Target, a UspA domain-containing protein: MYHNILVPISFDAERDISGPLKLAEILATSDAQVTLLHVVEHIPSYAISYMPPEYLVEARKALQMELDALAEKLPNAKGVLAEGHSGRTILDWAVEHKPDLIIMASHRPGMQDLLLGSTTNHVVRHAACAVHVVR

Starting nanobody (both chains numbered sequentially): EVQLVESGGGLVQPGGSLRLSCAASGFTSRLSMMSWVRQAPGKGLEWVATIRGSNGKIDYVDSVKGRFTISRDNAKKSLYLQMNSLRAEDTAVYYCAKFEPFDSIKFSRGQGTLVTVSS

All structures and outcomes below were computed rather than measured, and real binding may differ.

## Design 1: Lys106

Binding was modelled for Lys106→Tyr in the binder's CDR3, and the swap hurt it badly. The lysine had formed a salt bridge with target Asp12, which a neutral ring could not replace. The variant could not be placed reliably on the target, so the lost charge pair was only a plausible cause. The starting nanobody remained the parent, the best design so far.

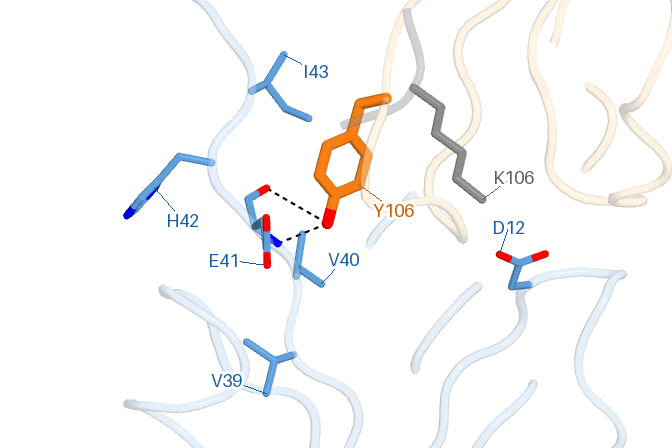
Lys106→Tyr near target Asp12 and Val39 to Ile43, with the old side chain gray, the new one orange and target residues blue. The close-ups each come from a single predicted structure, whose polar contacts are dashed; the text goes by what most predictions agree on, which may be fewer bonds.

## Design 2: Asp59

Asp59→Tyr versus the parent gave a large advantage in predicted binding to the parent. This CDR2 aspartate had sat close to the like charges of target Glu54 and Glu58. Removing it might have eased repulsion, yet the tyrosine variant had no dependable pose. The contacts did not explain the loss.

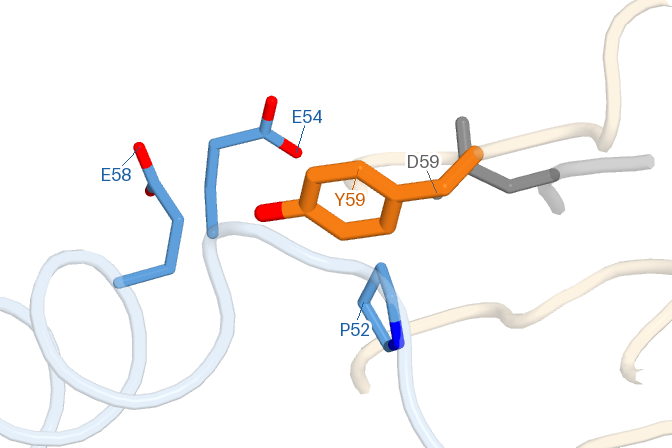
Asp59→Tyr beside target Pro52, Glu54 and Glu58.

## Design 3: Met33

The Met33→Gly variant was predicted to lose affinity and was dropped. The CDR1 methionine had rested against target Met51 and Tyr55, whereas glycine offered only a backbone hydrogen bond to Tyr55. Binder Leu31 and Pro101 also lost their contacts with that tyrosine. New packing elsewhere apparently did not make up for the missing hydrophobic side chain.

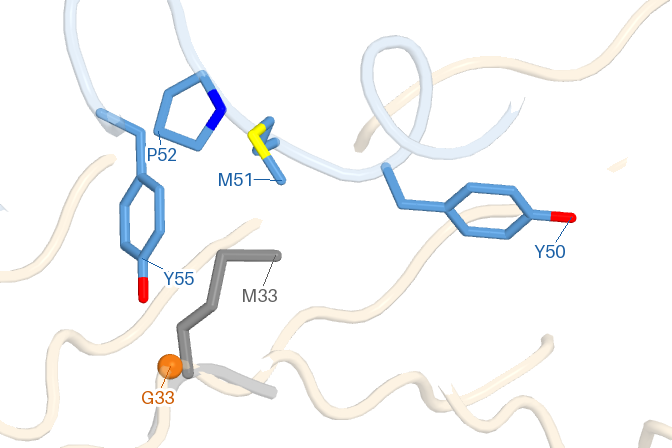
Met33→Gly with target Tyr50, Met51, Pro52 and Tyr55.

## Design 4: Gly53

The computed verdict on Gly53→Ser was reduced binding, so the parent stayed. Neither residue made a lasting contact with the target from this CDR2 position. Elsewhere, binder Met33 gained packing against target Pro52, and binder Asp103 lost a backbone hydrogen bond to target His38. Any effect was probably indirect, perhaps through a loop shape that glycine adopts more easily.

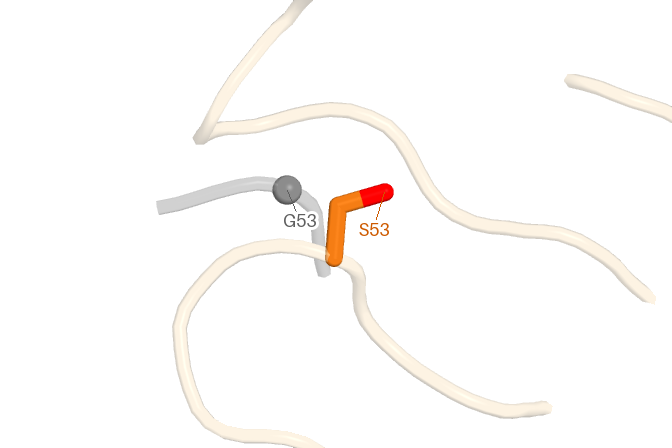
Gly53→Ser, with no target residue near enough to draw.

## Design 5: Arg30, Pro101, Phe102 and Phe107

After Arg30→Ser, Pro101→Leu, Phe102→Lys and Phe107→Val, the binder was expected to bind tighter, and this design became the parent. In CDR1, Ser30 gave up the arginine's salt bridge with target Glu66. In CDR3, Pro101 had touched target Tyr55 and Ala59, while leucine reached the hydrophobic target residues Val40, Ile43 and Leu63. Lys102 kept the phenylalanine's contact with target Phe11, lost that with Leu63 and added a backbone hydrogen bond to His38. Val107 held on to target Tyr50 but let go of Tyr46 and Ala47.

Binder Phe27, Leu31 and Met33 also shed contacts, leaving CDR1 less involved. The leucine's fit in a nonpolar patch may have helped, but no swap could be credited on its own.

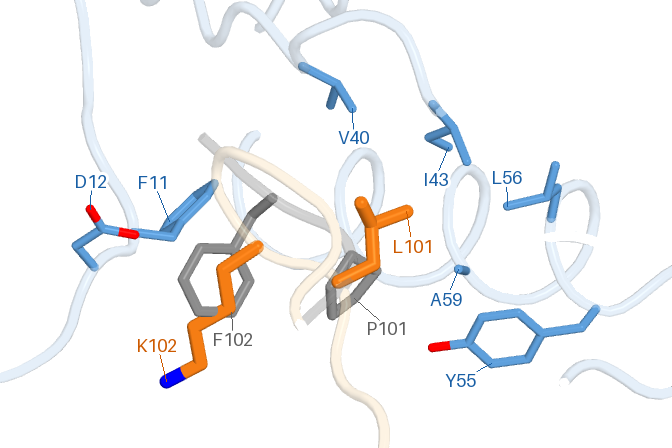
Pro101→Leu and Phe102→Lys among target residues including Phe11, Val40, Ile43 and Tyr55.

## Design 6: Ile105

Ile105→Tyr appeared detrimental to predicted binding and was not kept. The CDR3 isoleucine had nestled among target Ile43, Pro44, Ala47 and Met51. Tyrosine left Met51, reached target Glu41 and Tyr46, and hydrogen-bonded to the latter. The wider reach brought no benefit, suggesting that this site suited an aliphatic side chain better than a large, partly polar ring.

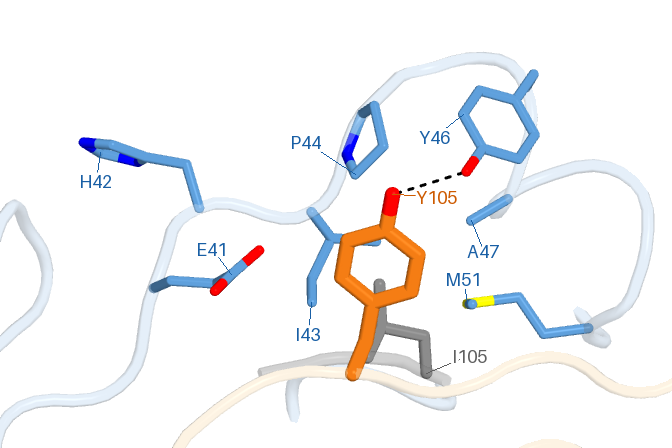
Ile105→Tyr with target Glu41 to Pro44, Tyr46, Ala47 and Met51.

## Design 7: Met33, Phe99, Leu101 and Asp103

Binding was modelled for Met33→His, Phe99→Val, Leu101→Val and Asp103→Ile together, which hurt it severely. In the parent, binder Met33 and Phe99 had both covered target Tyr55, and binder Leu101 had met target Val40, Ile43 and Leu63. Binder Asp103 had hydrogen-bonded to target Ser10 and the backbone of Phe11. With hydrophobic and polar contacts altered at once, no trustworthy pose emerged and the blame could not be divided. All four swaps were discarded.

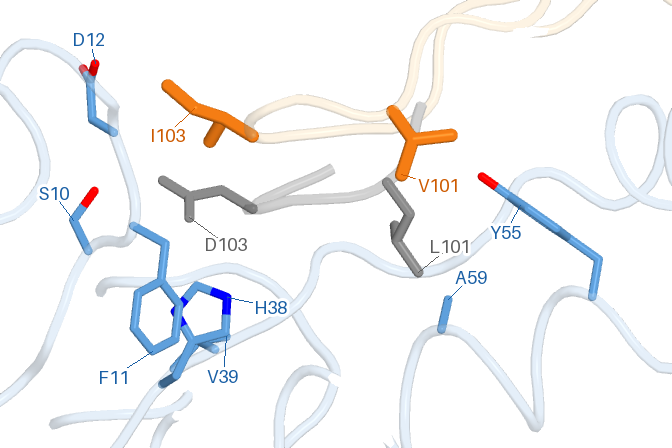
Asp103→Ile and Leu101→Val near target residues including Ser10, Phe11, His38 and Tyr55.

## Design 8: Arg52

Between Arg52→Leu and the parent, predicted binding strongly favored the parent. The CDR2 arginine had formed a salt bridge with Glu58 on a target helix. Leucine is shorter and uncharged, and the variant's placement was uncertain. The acidic target residue probably needed a positive partner here.

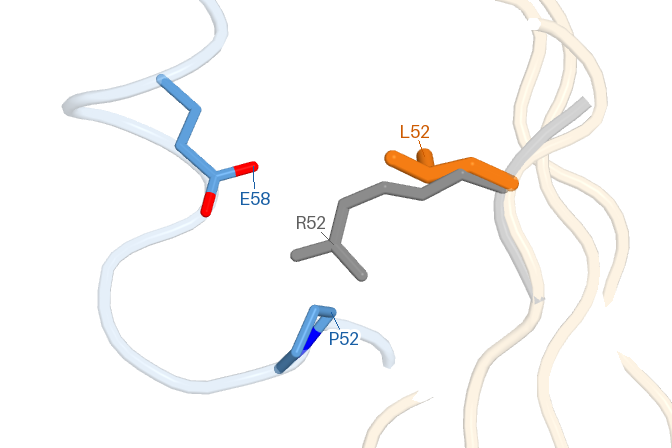
Arg52→Leu near target Pro52 and Glu58, with the variant laid onto the earlier design's pose.

## Design 9: Ser35

The Ser35→Val variant was expected to lose affinity, so serine stayed. This CDR1 residue had hydrogen-bonded to the backbone of target Tyr50, which valine only grazed. Binder Leu101 also lost contact with target Val40. A branched, nonpolar side chain may have been a poorer neighbor for that polar backbone than a small hydroxyl.

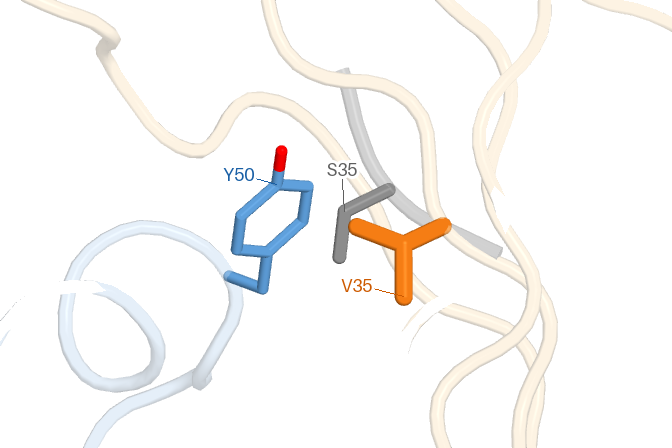
Ser35→Val beside target Tyr50.

## Design 10: Leu101

The verdict on Leu101→Lys was reduced binding in the prediction, and the parent stood. Leucine had lain against target Val40, Ile43 and Leu63, but lysine found no stable partner and the binder shifted. Binder Lys57 lost its salt bridge with target Glu58, and binder Phe99 came away from target Tyr55. The nonpolar patch probably could not accommodate a charge.

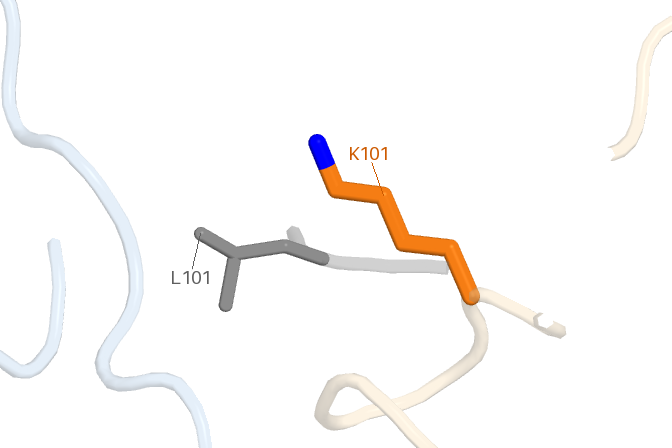
Leu101→Lys, with the old binder laid onto the new pose and no target residue close enough to draw.

## Design 11: Asp103

After Asp103→Asn, the binder was predicted to bind far more loosely, and the swap was dropped. The CDR3 aspartate had hydrogen-bonded to target Ser10 and the Phe11 backbone, and paired backbone to backbone with target Glu41. Asparagine is nearly the same size, yet it gave no well-defined complex. The target loop seemed to need a carboxylate, whose oxygens both accept hydrogen bonds, despite the like charge of nearby target Asp12.

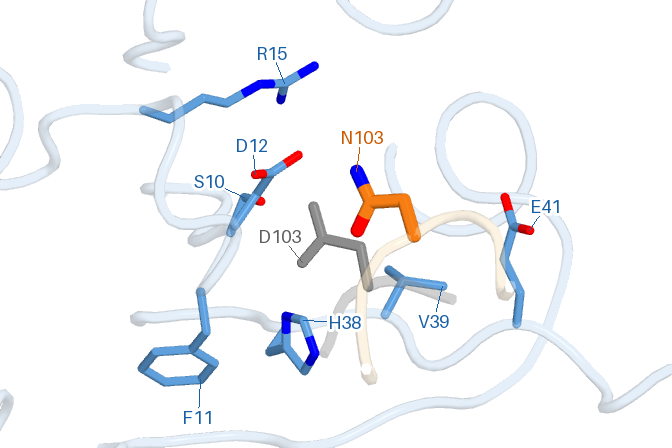
Asp103→Asn among target residues including Ser10, Phe11, Asp12 and Glu41.

## Design 12: Ile105

Ile105→Leu appeared beneficial to modelled binding and was carried forward. Leucine kept the contact with target Ile43 and traded target Pro44, Ala47 and Met51 for Tyr55. Binder Met33 and Phe99 gained packing against target Pro52, as did binder Trp47 against target Tyr50. Moving the side chain's branch point may have let these hydrophobic surfaces settle together. The gain came even though binder Ser35 lost its hydrogen bond and binder Lys57 its salt bridge, so neither was indispensable.

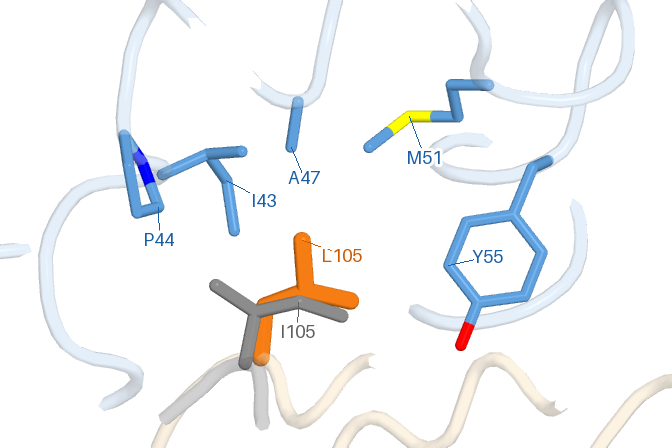
Ile105→Leu with target Ile43, Pro44, Ala47, Met51 and Tyr55.

## Design 13: Asp103

Binding was computed for Asp103→His, which hurt it greatly, so aspartate remained. Histidine preserved the backbone pairing with target Glu41 but lost the hydrogen bonds to target Ser10 and Phe11. Binder Glu100 and Leu101 also lost the backbone hydrogen bonds they had made to target Tyr55 in the parent. As with asparagine, the result pointed to a need for the small acidic side chain.

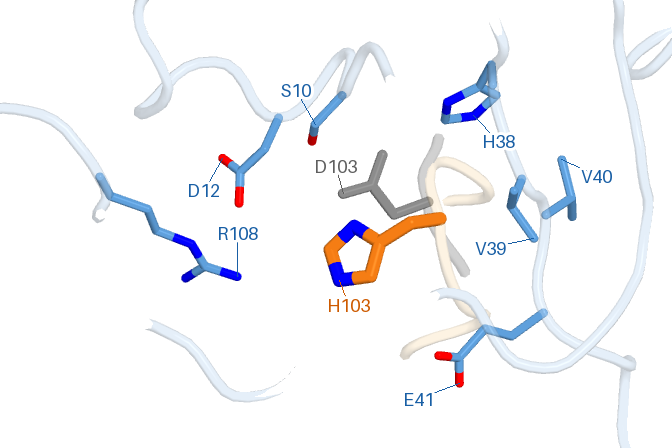
Asp103→His near target residues including Ser10, Asp12, His38 and Glu41.

## Design 14: Ser32

Ser32→Gly versus the parent gave the advantage in predicted binding to the variant, which became the new parent. Neither residue touched the target consistently from this CDR1 position, and the only contact change was that binder Met33 left target Pro52. The contacts did not account for the gain, although extra backbone freedom was one possibility.

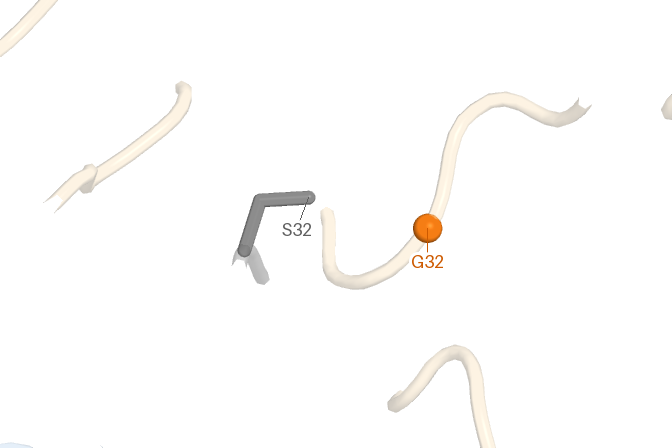
Ser32→Gly, with the old binder laid onto the new pose and no target residue within drawing range.

## Design 15: Met33, Arg52, Phe99 and Val107

The variant combining Met33→Thr, Arg52→Ser, Phe99→Tyr and Val107→Tyr was predicted to lose much of its affinity and was set aside. Thr33 still met target Tyr55, and Tyr107 leaned on target Tyr50, which valine had only brushed. Ser52, however, lost the salt bridge with target Glu58 and a hydrogen bond to the target Pro53 backbone. Tyr99 stayed against target Met51 and Tyr55 but lost Tyr50, Pro52 and the backbone hydrogen bond to Tyr55. Removing the arginine echoed design 8, though its share of this loss was unknown.

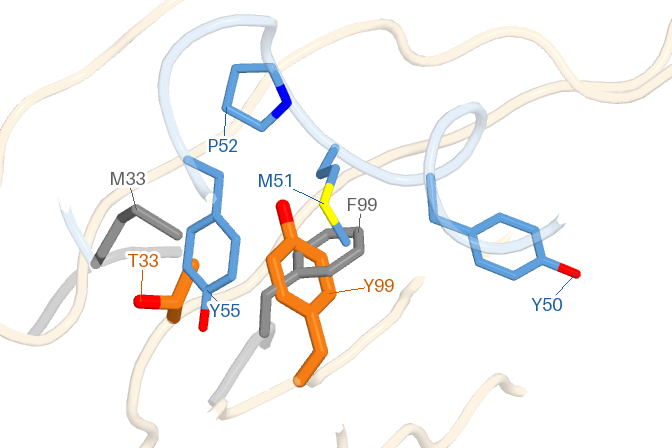
Phe99→Tyr and Met33→Thr with target Tyr50, Met51, Pro52 and Tyr55.

## Design 16: Leu101

The computed verdict on Leu101→Val was sharply reduced binding, and leucine was retained. It had packed against target Val40, Tyr55, Ala59 and Leu63, with a backbone hydrogen bond to Tyr55. Valine merely skimmed the same patch, and binder Phe99 lost its own backbone bond to that tyrosine. Being hydrophobic was apparently not enough without leucine's reach.

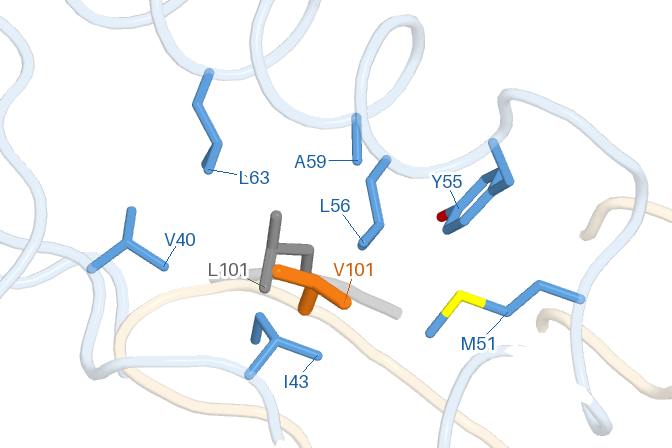
Leu101→Val facing target residues including Val40, Tyr55, Ala59 and Leu63.

## Design 17: Phe99

After Phe99→Ile, the binder was expected to bind much more loosely, leaving the parent unchanged. The CDR3 phenylalanine had spanned target Tyr50, Met51, Pro52 and Tyr55, while isoleucine reached only Tyr50. The backbone hydrogen bonds from binder positions 99 and 100 to target Tyr55 also disappeared. The broad ring probably both covered this surface and held the loop in place.

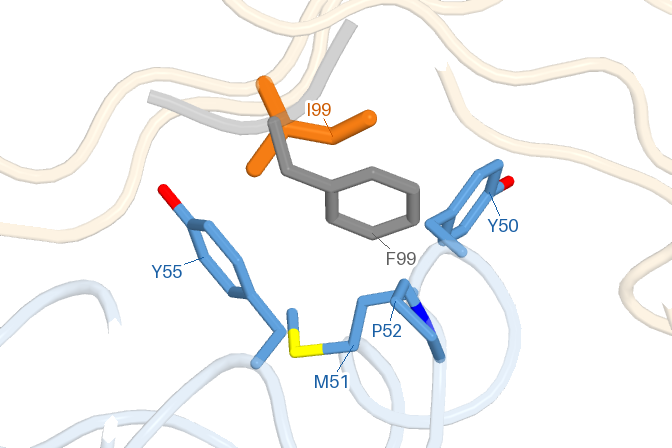
Phe99→Ile with target Tyr50, Met51, Pro52 and Tyr55.

## Design 18: Glu100

Glu100→Asp appeared highly detrimental to predicted binding and was rejected. The CDR3 glutamate's contact had been a backbone hydrogen bond to target Tyr55, which aspartate could in principle also make, yet the variant had no reliable pose. The contacts left this unexplained, though the shorter side chain may have favored another loop shape.

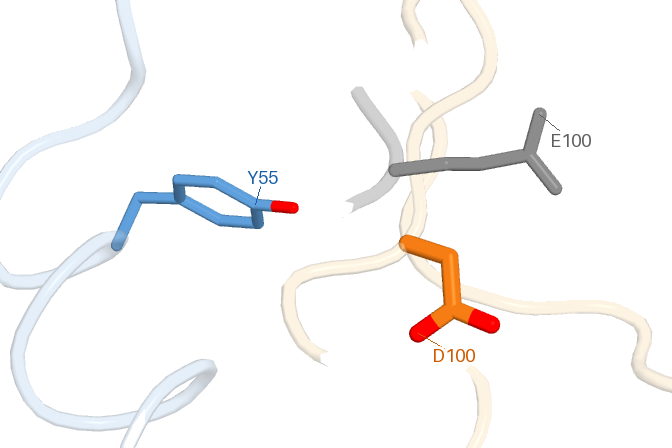
Glu100→Asp near target Tyr55, with the variant laid onto the earlier design's pose.

## The best design and what the target favored

Design 14 was the best overall, with predicted binding far better than that of the start. It carried Arg30→Ser, Ser32→Gly, Pro101→Leu, Phe102→Lys, Ile105→Leu and Phe107→Val.

Final sequence: EVQLVESGGGLVQPGGSLRLSCAASGFTSSLGMMSWVRQAPGKGLEWVATIRGSNGKIDYVDSVKGRFTISRDNAKKSLYLQMNSLRAEDTAVYYCAKFELKDSLKVSRGQGTLVTVSS

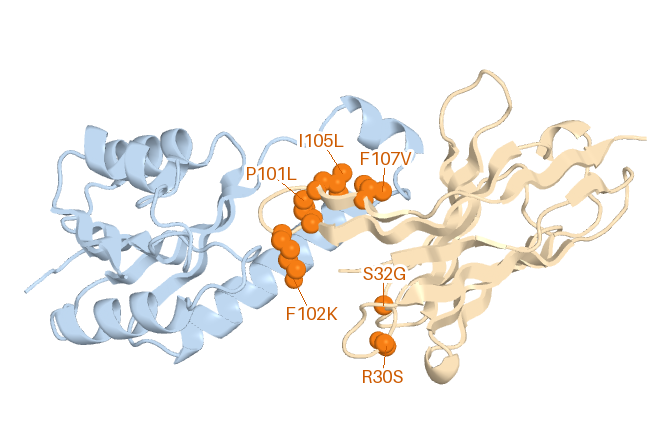
The whole final complex, with the target pale blue, the binder pale orange and side chains that differ from the start as orange spheres.

The predictions favored an interface carried mainly by CDR3, with hydrophobic side chains of particular shapes. These were phenylalanine at 99 across target Tyr50 to Pro52 and Tyr55, leucine at 101 against target Val40, Tyr55, Ala59 and Leu63, and leucine at 105 beside target Ile43. Binder Met33 added packing on target Tyr55, and framework residues Val37, Leu45 and Trp47, never varied, surrounded target Tyr50.

The favored polar anchors were binder Asp103 at the target's Ser10–Phe11 loop, binder Arg52 opposite target Glu58, and backbone hydrogen bonds from binder positions 99 to 101 to target Tyr55. Binder Lys102 finished in a salt bridge with target Glu66 but was never tested alone.

The predictions disfavored neutralizing binder Asp103 or Arg52, shrinking Met33, Phe99 or Leu101, and placing a charge at 101, tyrosine at 105 or valine at 35. They also preferred Gly32, Gly53, Asp59, Glu100 and Lys106 to the alternatives tried, so a binder side chain without a steady contact in the final complex was not necessarily free to change.